# Mutating a nanobody against ribonuclease VapC

The target is ribonuclease VapC from Cyanophyceae.

Target sequence: MGYLLDTNMVTAILKENPKVTNQLESLNRQNEEVFISGITYYEIERGLLAVKAVKKLSDFEKFLKKYQILLLDDMAIFQKASEIYADLKQRGLPIQDADIFIAATATIHNLIVVSHDSDLLRIKELQLEDWLQEELN

Starting nanobody, numbered sequentially along the chain: QWQLVESGGGLVQAGGSLRLSCTASGFLVSRYLMGWYRQTAGNEREWVAFIDKKGDTNYADSVKGRFTISRDNAKNTVYLQMNSLKPEDTAVYYCATLVLVRYQAEWYWGQGTPVTVSS

Here is the predicted structure of the unmutated complex.
Amino acid sequence: MGYLLDTNMVTAILKENPKVTNQLESLNRQNEEVFISGITYYEIERGLLAVKAVKKLSDFEKFLKKYQILLLDDMAIFQKASEIYADLKQRGLPIQDADIFIAATATIHNLIVVSHDSDLLRIKELQLEDWLQEELN
Amino acid sequence: QWQLVESGGGLVQAGGSLRLSCTASGFLVSRYLMGWYRQTAGNEREWVAFIDKKGDTNYADSVKGRFTISRDNAKNTVYLQMNSLKPEDTAVYYCATLVLVRYQAEWYWGQGTPVTVSS
């Protein structure tokens, strides 16, 4: 089973959060595939450039050498994203396009999204993990 | 453990008002999407109103302009102010939130509070 890290998770990794880092290391030891979306690349890169965070840009570049970036390069992703948008609108639960494209990418590639963003909970049948957890107990 | 407890339902005449309350325990309503659904006998639950963690609200067309969802973080409570009530608003009203259970998002429901609007 493969994993798609969303922007919050990559940000947590760059900040060396031990819960997220330990979980990522565990997946690597198990030879599980880990990806990021081109949307996540864009969101992080634009933010770091805007504040001229040279050290964090370097850390991000090192991270990117380890994990493949999945691009919006299949029409199936756009069609899935459109279906997700329409379903969310009909149910009164709209979310931002960036989250929709991340979810569509994960769905087409049969990946588990790793995210702390509760907006993704609105998407039906999306496989999710939250490594920064708020436990139900 | 998580609980959602609704209150404030009852019998009211058409054109009247009611205020529903939903008090949460085990989590902070300010951190989650909170909402109200309603259900009539023999039908699926339908959404009524949502308030997200940023405080943005959304309403079903059938209640827009008449119902207001709000939140009191100090009391960990979400409200539904229902004005200009019509007989078609008669339903059991449920407070709801989305939670992650294992790898799936699932709706977490309160027990429901019945509202009857008489003509």
């Amino acid at each position: 089973m493969g994993y798609l890290l969303d922007t919050n998770m990559v940000t947590a990794i760059l900040k060396e959060n031990p819960k997220v880092t330990n979980q990522l290391e565990s997946l690597n030891r198990q030879n599980e595939e880990v990806f990021i979306s081109g949307i996540t690349y864009y969101e992080i890169e634009r933010g770091l450039l805007a504040v001229k965070a040279v050290k964090k840009l370097s850390d991000f570049e090192k991270f990117l050498k380890k994990y493949q970036i999945l691009l919006l390069d299949d029409m199936a992703i756009f069609q899935k994203a459109s279906e997700i948008y329409a379903d969310l609108k009909q149910r009164g639960l709209p979310i931002q396009d960036a989250d929709i494209f991340i979810a569509a990418t994960a769905t087409i590639h049969n990946l588990i999204v790793v995210s702390h963003d509760s907006d993704l909970l609105r998407i039906k049948e999306l496989q999710l993990e939250d490594w920064l957890q708020e436990e139900l107990n | 453990q998580w609980q959602l407890v609704e209150s404030g339902g009852g019998l009211v005449q058409a054109g009247g008002s009611l205020r529903l309350s939903c008090t949460a325990s085990g989590f902070l309503v300010s951190r989650y999407l909170m909402g109200w659904y309603r259900q009539t006998a023999g039908n699926e639950r339908e959404w009524v109103a949502f308030i997200d963690k940023k405080g943005d609200t959304n309403y079903a067309d059938s209640v827009k302009g008449r119902f207001t969802i709000s939140r009191d973080n100090a009391k960990n409570t979400v409200y539904l102010q229902m004005n200009s009530l019509k007989p078609e608003d008669t339903a059991v009203y449920y407070c709801a939130t989305l939670v992650l259970v294992r790898y799936q998002a699932e709706w977490y429901w309160g027990q429901g509070t019945p509202v009857t609007v008489s003509s």

All structures and binding outcomes here are computed predictions, not experimental measurements.

## Trial 1: Q104N

The binder's Q104, in CDR3, grazes target E125 and L126. How would you characterise the effect of shortening it to asparagine?

Result: Impaired binding is predicted, so the starting design stays. The variant cannot be placed reliably on the target, leaving the cause unclear.

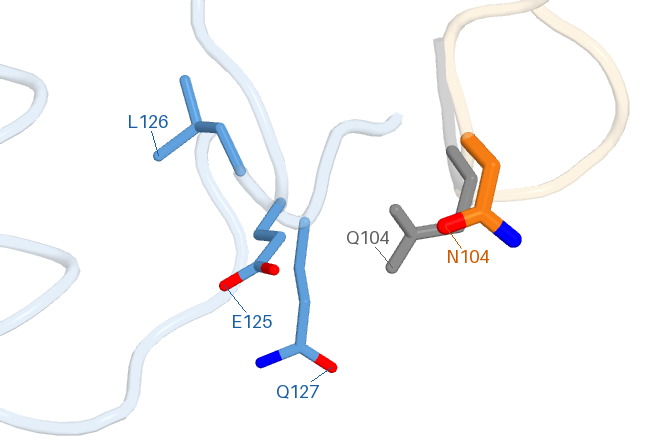
Q104N beside target E125, L126 and Q127, with the old side chain gray, the new one orange and target residues blue. Only one of the repeated predictions is pictured each time, with dashes for its possible hydrogen bonds; a bond that most other predictions lack is treated as absent in the text.

## Trial 2: Y103R

In CDR3, Y103 rests against target E129 and shares a backbone hydrogen bond with target L128. Suppose it becomes arginine: what happens to binding?

Result: It is predicted to improve, and Y103R is kept. Arginine preserves both interactions and adds, on the target, a salt bridge with E129, a hydrogen bond to Y3 and packing against I112 and L128. A long, positive side chain probably suits this partly greasy, partly acidic surface.

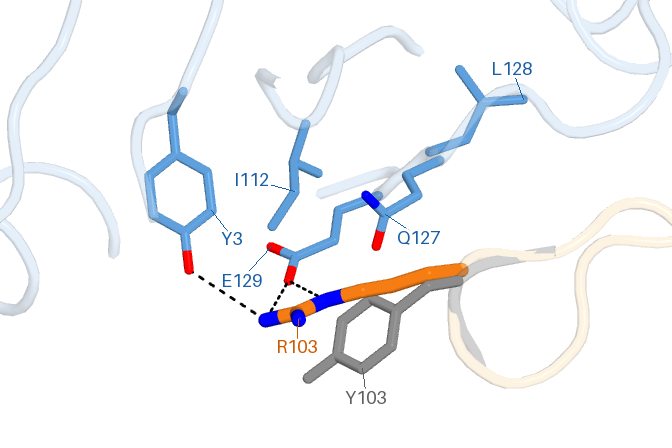
Y103R with target Y3, I112, L128 and E129.

## Trial 3: A105S

A105, also in CDR3, sits against target L121. What verdict would you give serine?

Result: Favourable; predicted binding goes up, and A105S carries forward. Serine still touches L121 and hydrogen-bonds to its backbone, apparently gaining an interaction with little added bulk.

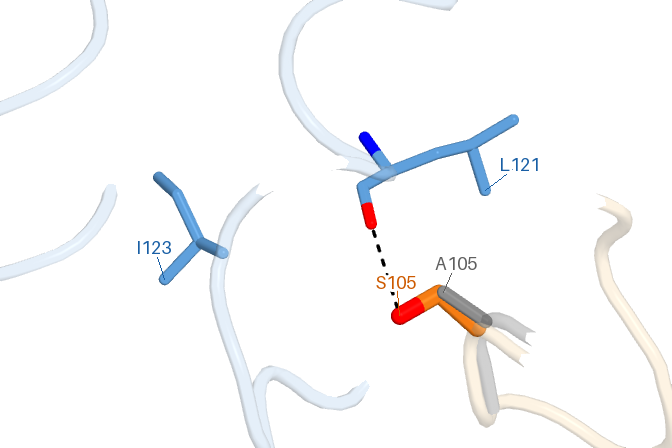
A105S beside target L121 and I123.

## Trial 4: L33D, L98M, R103Y and Q104H

CDR1's L33 contacts target L93. In CDR3, L98 meets target L121 and R122, R103 pairs with target E129, and Q104 brushes target E125 to Q127. Is a variant with L33D, L98M, R103Y and Q104H worth synthesizing for tighter binding?

Result: No, it is predicted to bind far worse and is dropped. Its placement is uncertain. A charge beside target L93 and the loss of arginine could both hurt, but no single mutation can be blamed.

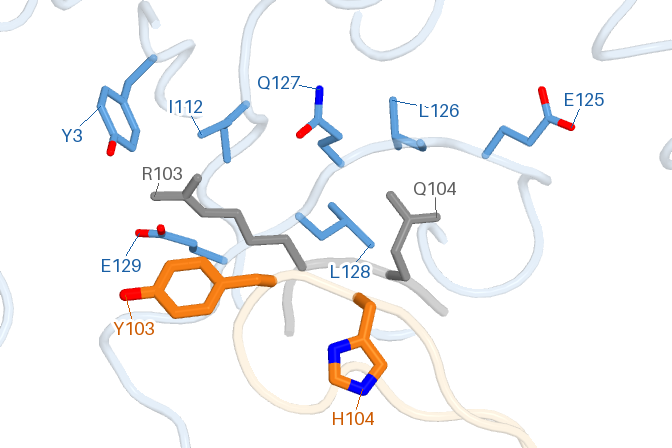
R103Y and Q104H laid onto the earlier design's pose, near target Y3, I112 and E125 to E129.

## Trial 5: L33M, K53H, L100N and R103S

L33 touches target L93, CDR2's K53 skims target D117 and S118, CDR3's L100 lies against target L121 and L128, and R103 pairs with target E129. They become methionine, histidine, asparagine and serine, respectively. Which binds more tightly, this variant or the best design so far?

Result: The best design so far, by a large predicted margin, and it stays. No dependable arrangement emerges for the variant. Losing hydrophobic packing and a salt bridge may contribute, though the effects cannot be separated.

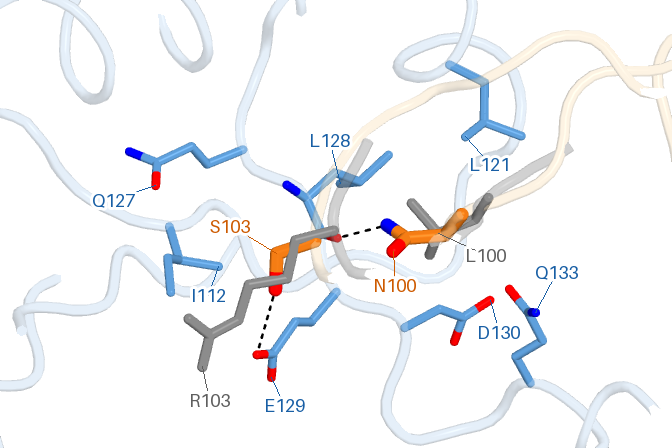
R103S and L100N with target I112, L121, L128 and E129.

## Trial 6: T57I

T57, in CDR2, has no consistent contact with the target. How would you describe the outcome of substituting isoleucine?

Result: Improved binding is predicted, and T57I is kept. Isoleucine makes no lasting contact either. Nearby, binder D52 gains a salt bridge with target R122, while binder N58 trades its hydrogen bond to target G92's backbone for contact with target P94. Any benefit seems indirect.

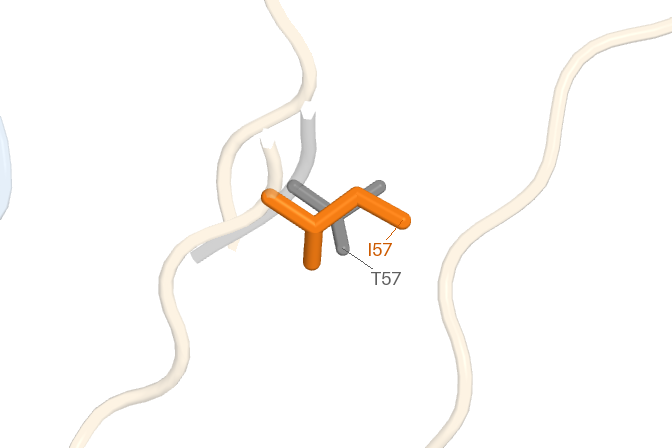
T57I, with no target residue close enough to draw.

## Trial 7: F50W

CDR2's F50 lies against target G92 and L93. What would happen to binding if tryptophan were introduced?

Result: It is predicted to weaken greatly, so F50 stays. Tryptophan retains only the L93 contact. Although binder L33 and N58 gain interactions, framework W47 loses its hydrogen bond to target Q90's backbone, N58 leaves target P94, and CDR3's W107 leaves target L93. The larger ring probably disturbs its neighbours' fit.

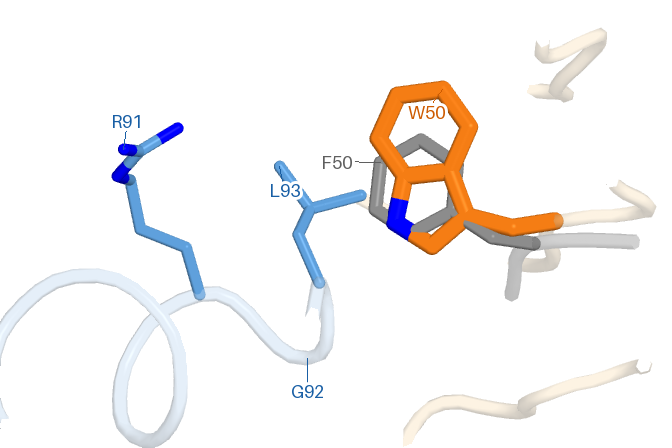
F50W beside target R91, G92 and L93.

## Trial 8: S105I

The binder's S105 touches target L121 and hydrogen-bonds to its backbone. What is your verdict on isoleucine?

Result: Strongly unfavourable; predicted binding falls, and serine stays. Isoleucine touches L121 without the hydrogen bond. CDR1 gains contacts, but binder L100 loses target L121, and binder W47 and K53 lose hydrogen bonds to target Q90 and S118. The branched side chain may push the binder out of position.

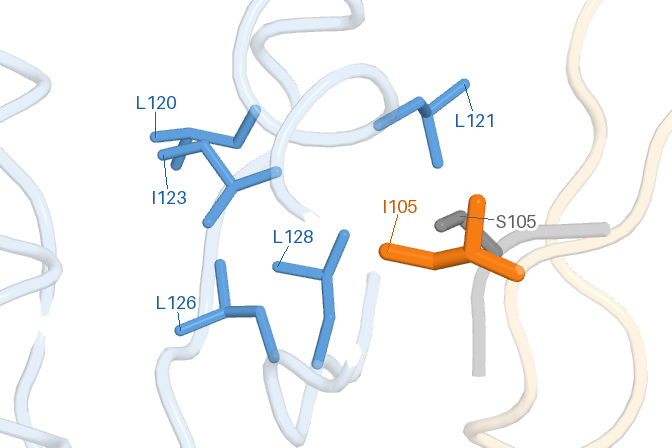
S105I among target L120, L121, I123, L126 and L128.

## Trial 9: D52G

CDR2's D52 forms a salt bridge with target R122. Is the glycine variant worth making if your goal is tighter binding?

Result: Probably not; predicted binding looks unchanged, and D52 stays. Glycine hardly reaches R122, but binder D56 takes over the salt bridge, which may compensate.

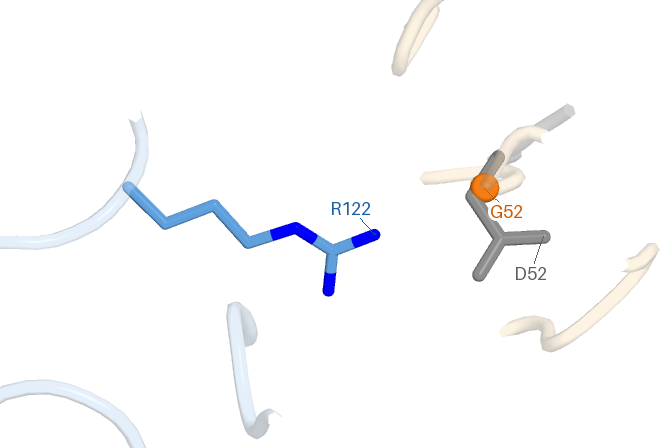
D52G beside target R122.

## Trial 10: Y32K, K54D, Q104L and S105G

CDR1's Y32 has no regular target partner, and CDR2's K54 only grazes target D119. Q104 brushes target E125 to Q127, while S105 hydrogen-bonds to target L121. They become lysine, aspartate, leucine and glycine, respectively. Does this variant or the best design so far bind more tightly?

Result: The variant is predicted to, and all four mutations carry forward. L104 settles against target E125, G105 lightly touches target L121, and K32 and D54 make no persistent contact. Binder K53 swaps its hydrogen bond to target S118 for a salt bridge with target D119, and R103 loses its bond to target Y3. The credit belongs to the group, though serine's hydrogen bond is evidently dispensable here.

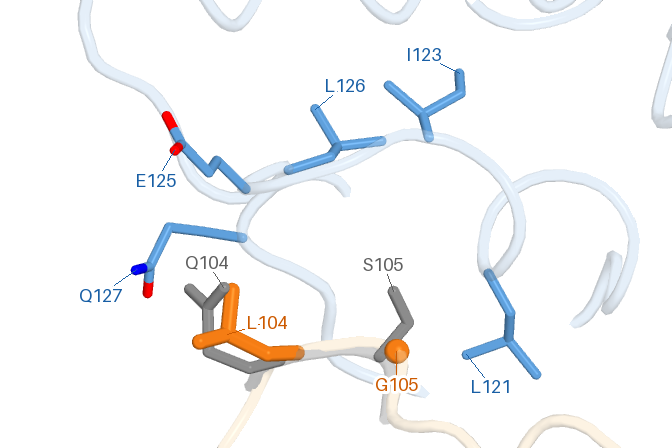
Q104L and S105G with target L121, I123 and E125 to Q127.

## Trial 11: N58L

CDR2's N58 rests against target loop residues G92 and P94. How would you characterise binding with leucine here?

Result: The prediction is impaired binding, so N58 stays. Leucine touches the same residues, while binder F50 gains target G92 and binder L33 loses target L93. A polar amide may suit this stretch of backbone better, but the contacts do not settle it.

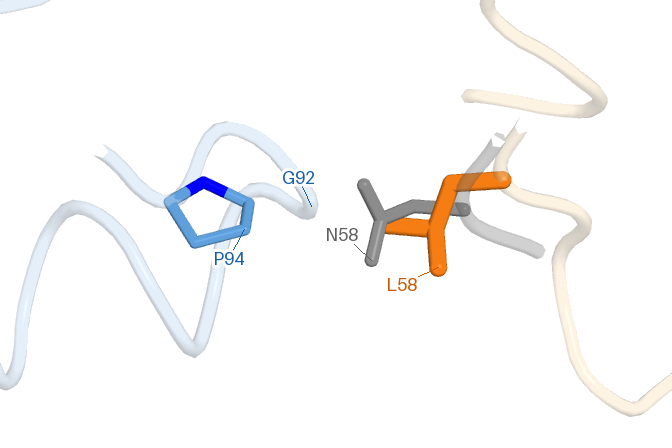
N58L beside target G92 and P94.

## Trial 12: R103Y

R103 lies along target I112 and Q127 to E129, forming a salt bridge with E129. Suppose tyrosine returns: what happens to binding?

Result: It is expected to weaken, and R103 stays. Tyrosine keeps the backbone hydrogen bond with target L128 but loses the salt bridge and the packing against I112 and L128. As in trial 2, arginine's charge and reach appear to matter.

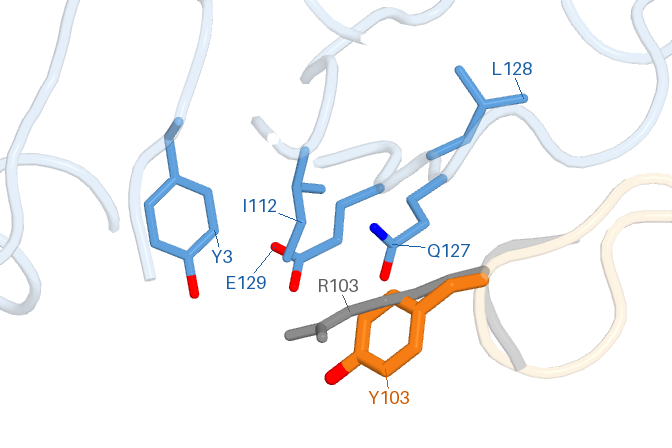
R103Y with target Y3, I112 and Q127 to E129.

## Trial 13: W107M

CDR3's W107 leans on target L93. What verdict does methionine deserve?

Result: Unfavourable; predicted binding goes down, and W107 stays. Methionine finds no stable contact, and binder N58 loses target G92, although binder F50 gains it. The broad ring probably covers L93 in a way a slender chain cannot.

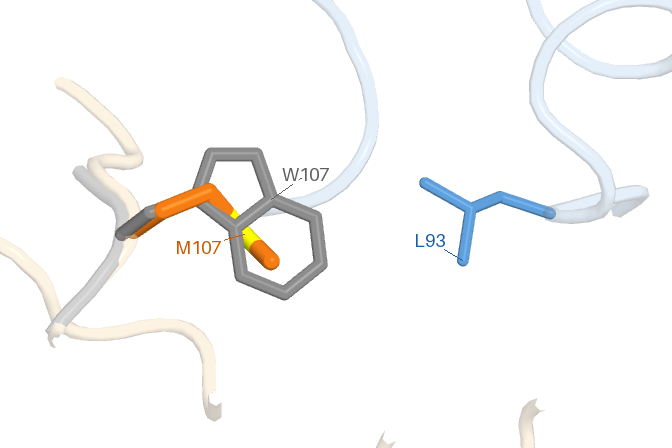
W107M beside target L93.

## Trial 14: I57T

CDR2's I57 makes no sustained contact with the target. Is restoring threonine worthwhile for tighter binding?

Result: Probably not; computed binding is about the same, and I57 stays. Threonine also lacks a target partner. The contact changes of trial 6 reverse, F50 gains target G92 and L33 loses target L93. Isoleucine's earlier advantage may depend on the surrounding sequence.

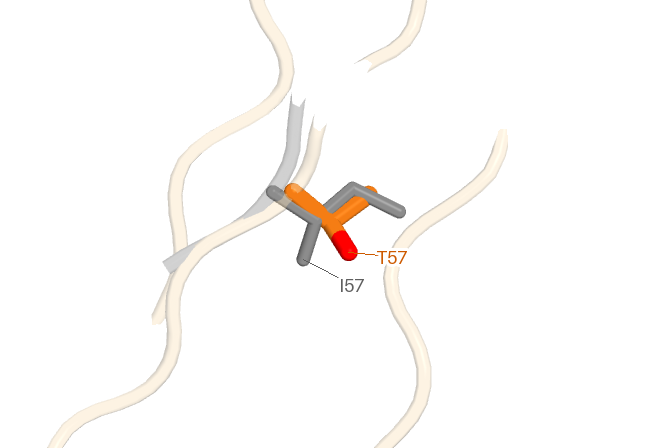
I57T, with no target residue near enough to show.

## Trial 15: G105M

CDR3's G105 only just reaches target L121. Which binds more tightly, the methionine variant or the best design so far?

Result: The best design so far is predicted to bind far better, so glycine stays. The variant has no trustworthy modelled position, but together with S105I it suggests there is little room here.

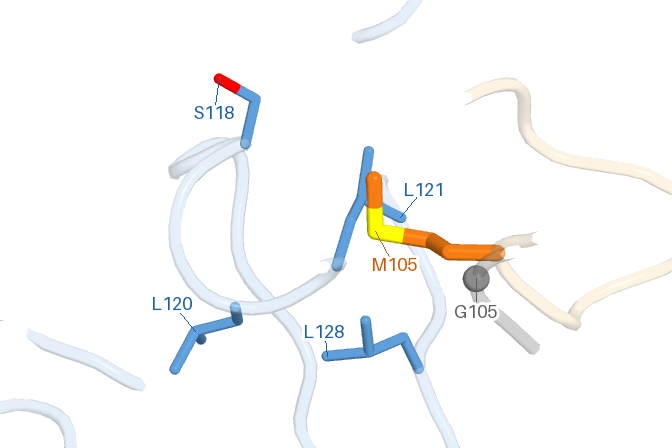
G105M laid onto the earlier design's pose, near target S118, L120, L121 and L128.

## Trial 16: L100F

CDR3's L100 nestles against target L121 and L128. What binding outcome do you expect from phenylalanine?

Result: Severely impaired binding is predicted, and L100 stays. The ring touches the same leucines, and binder L104 gains target Q127, so the contacts do not explain the drop. A poorer shape match is one possibility.

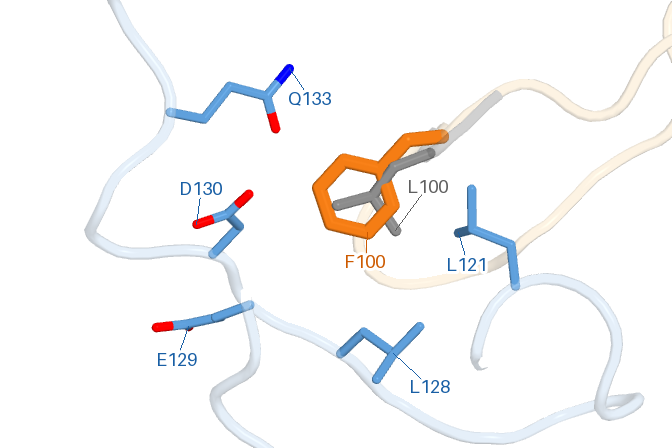
L100F with target L121, L128, E129, D130 and Q133.

## Trial 17: L104R

CDR3's L104 rests on target E125. What would happen to binding with arginine in its place?

Result: Little change is predicted, and L104 stays. Arginine merely brushes target L126 and forms no salt bridge with E125, suggesting that leucine's contact is not essential.

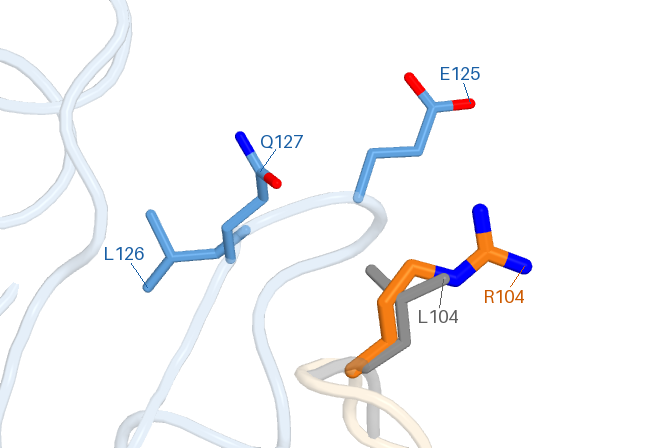
L104R beside target E125, L126 and Q127.

## What this target wants from a binder

The best design overall comes from trial 10. It carries Y32K, K54D, T57I, Y103R, Q104L and A105G, and is predicted to bind far better than the start, with a confidently modelled interface.

Final sequence: QWQLVESGGGLVQAGGSLRLSCTASGFLVSRKLMGWYRQTAGNEREWVAFIDKDGDINYADSVKGRFTISRDNAKNTVYLQMNSLKPEDTAVYYCATLVLVRRLGEWYWGQGTPVTVSS

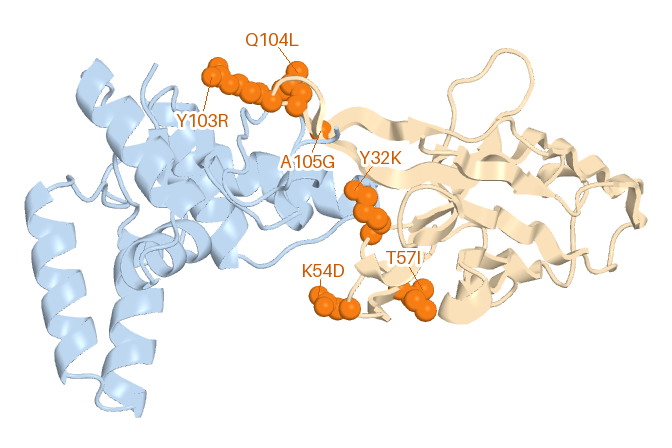
The final complex, with the target pale blue, the binder pale orange and side chains that differ from the start as orange spheres.

The predictions favour closely fitted hydrophobic side chains at two patches. Binder L33, F50 and W107 gather around target L93, flanked by W47 and the polar N58 along the same target loop. Binder L98 and L100 cover target L121, with L100 also reaching target L128.

Around these patches, they favour arginine at binder position 103, pairing with target E129, and a small residue, glycine or serine, at 105. Binder D52 and K53 complement target R122 and D119, although D52 appears replaceable. Position 104 accepts leucine or arginine, and 57 accepts isoleucine or threonine in the final sequence.

The predictions disfavour bulk at 105, tryptophan at 50, phenylalanine at 100, leucine at 58, methionine at 107, tyrosine at 103 and asparagine at 104.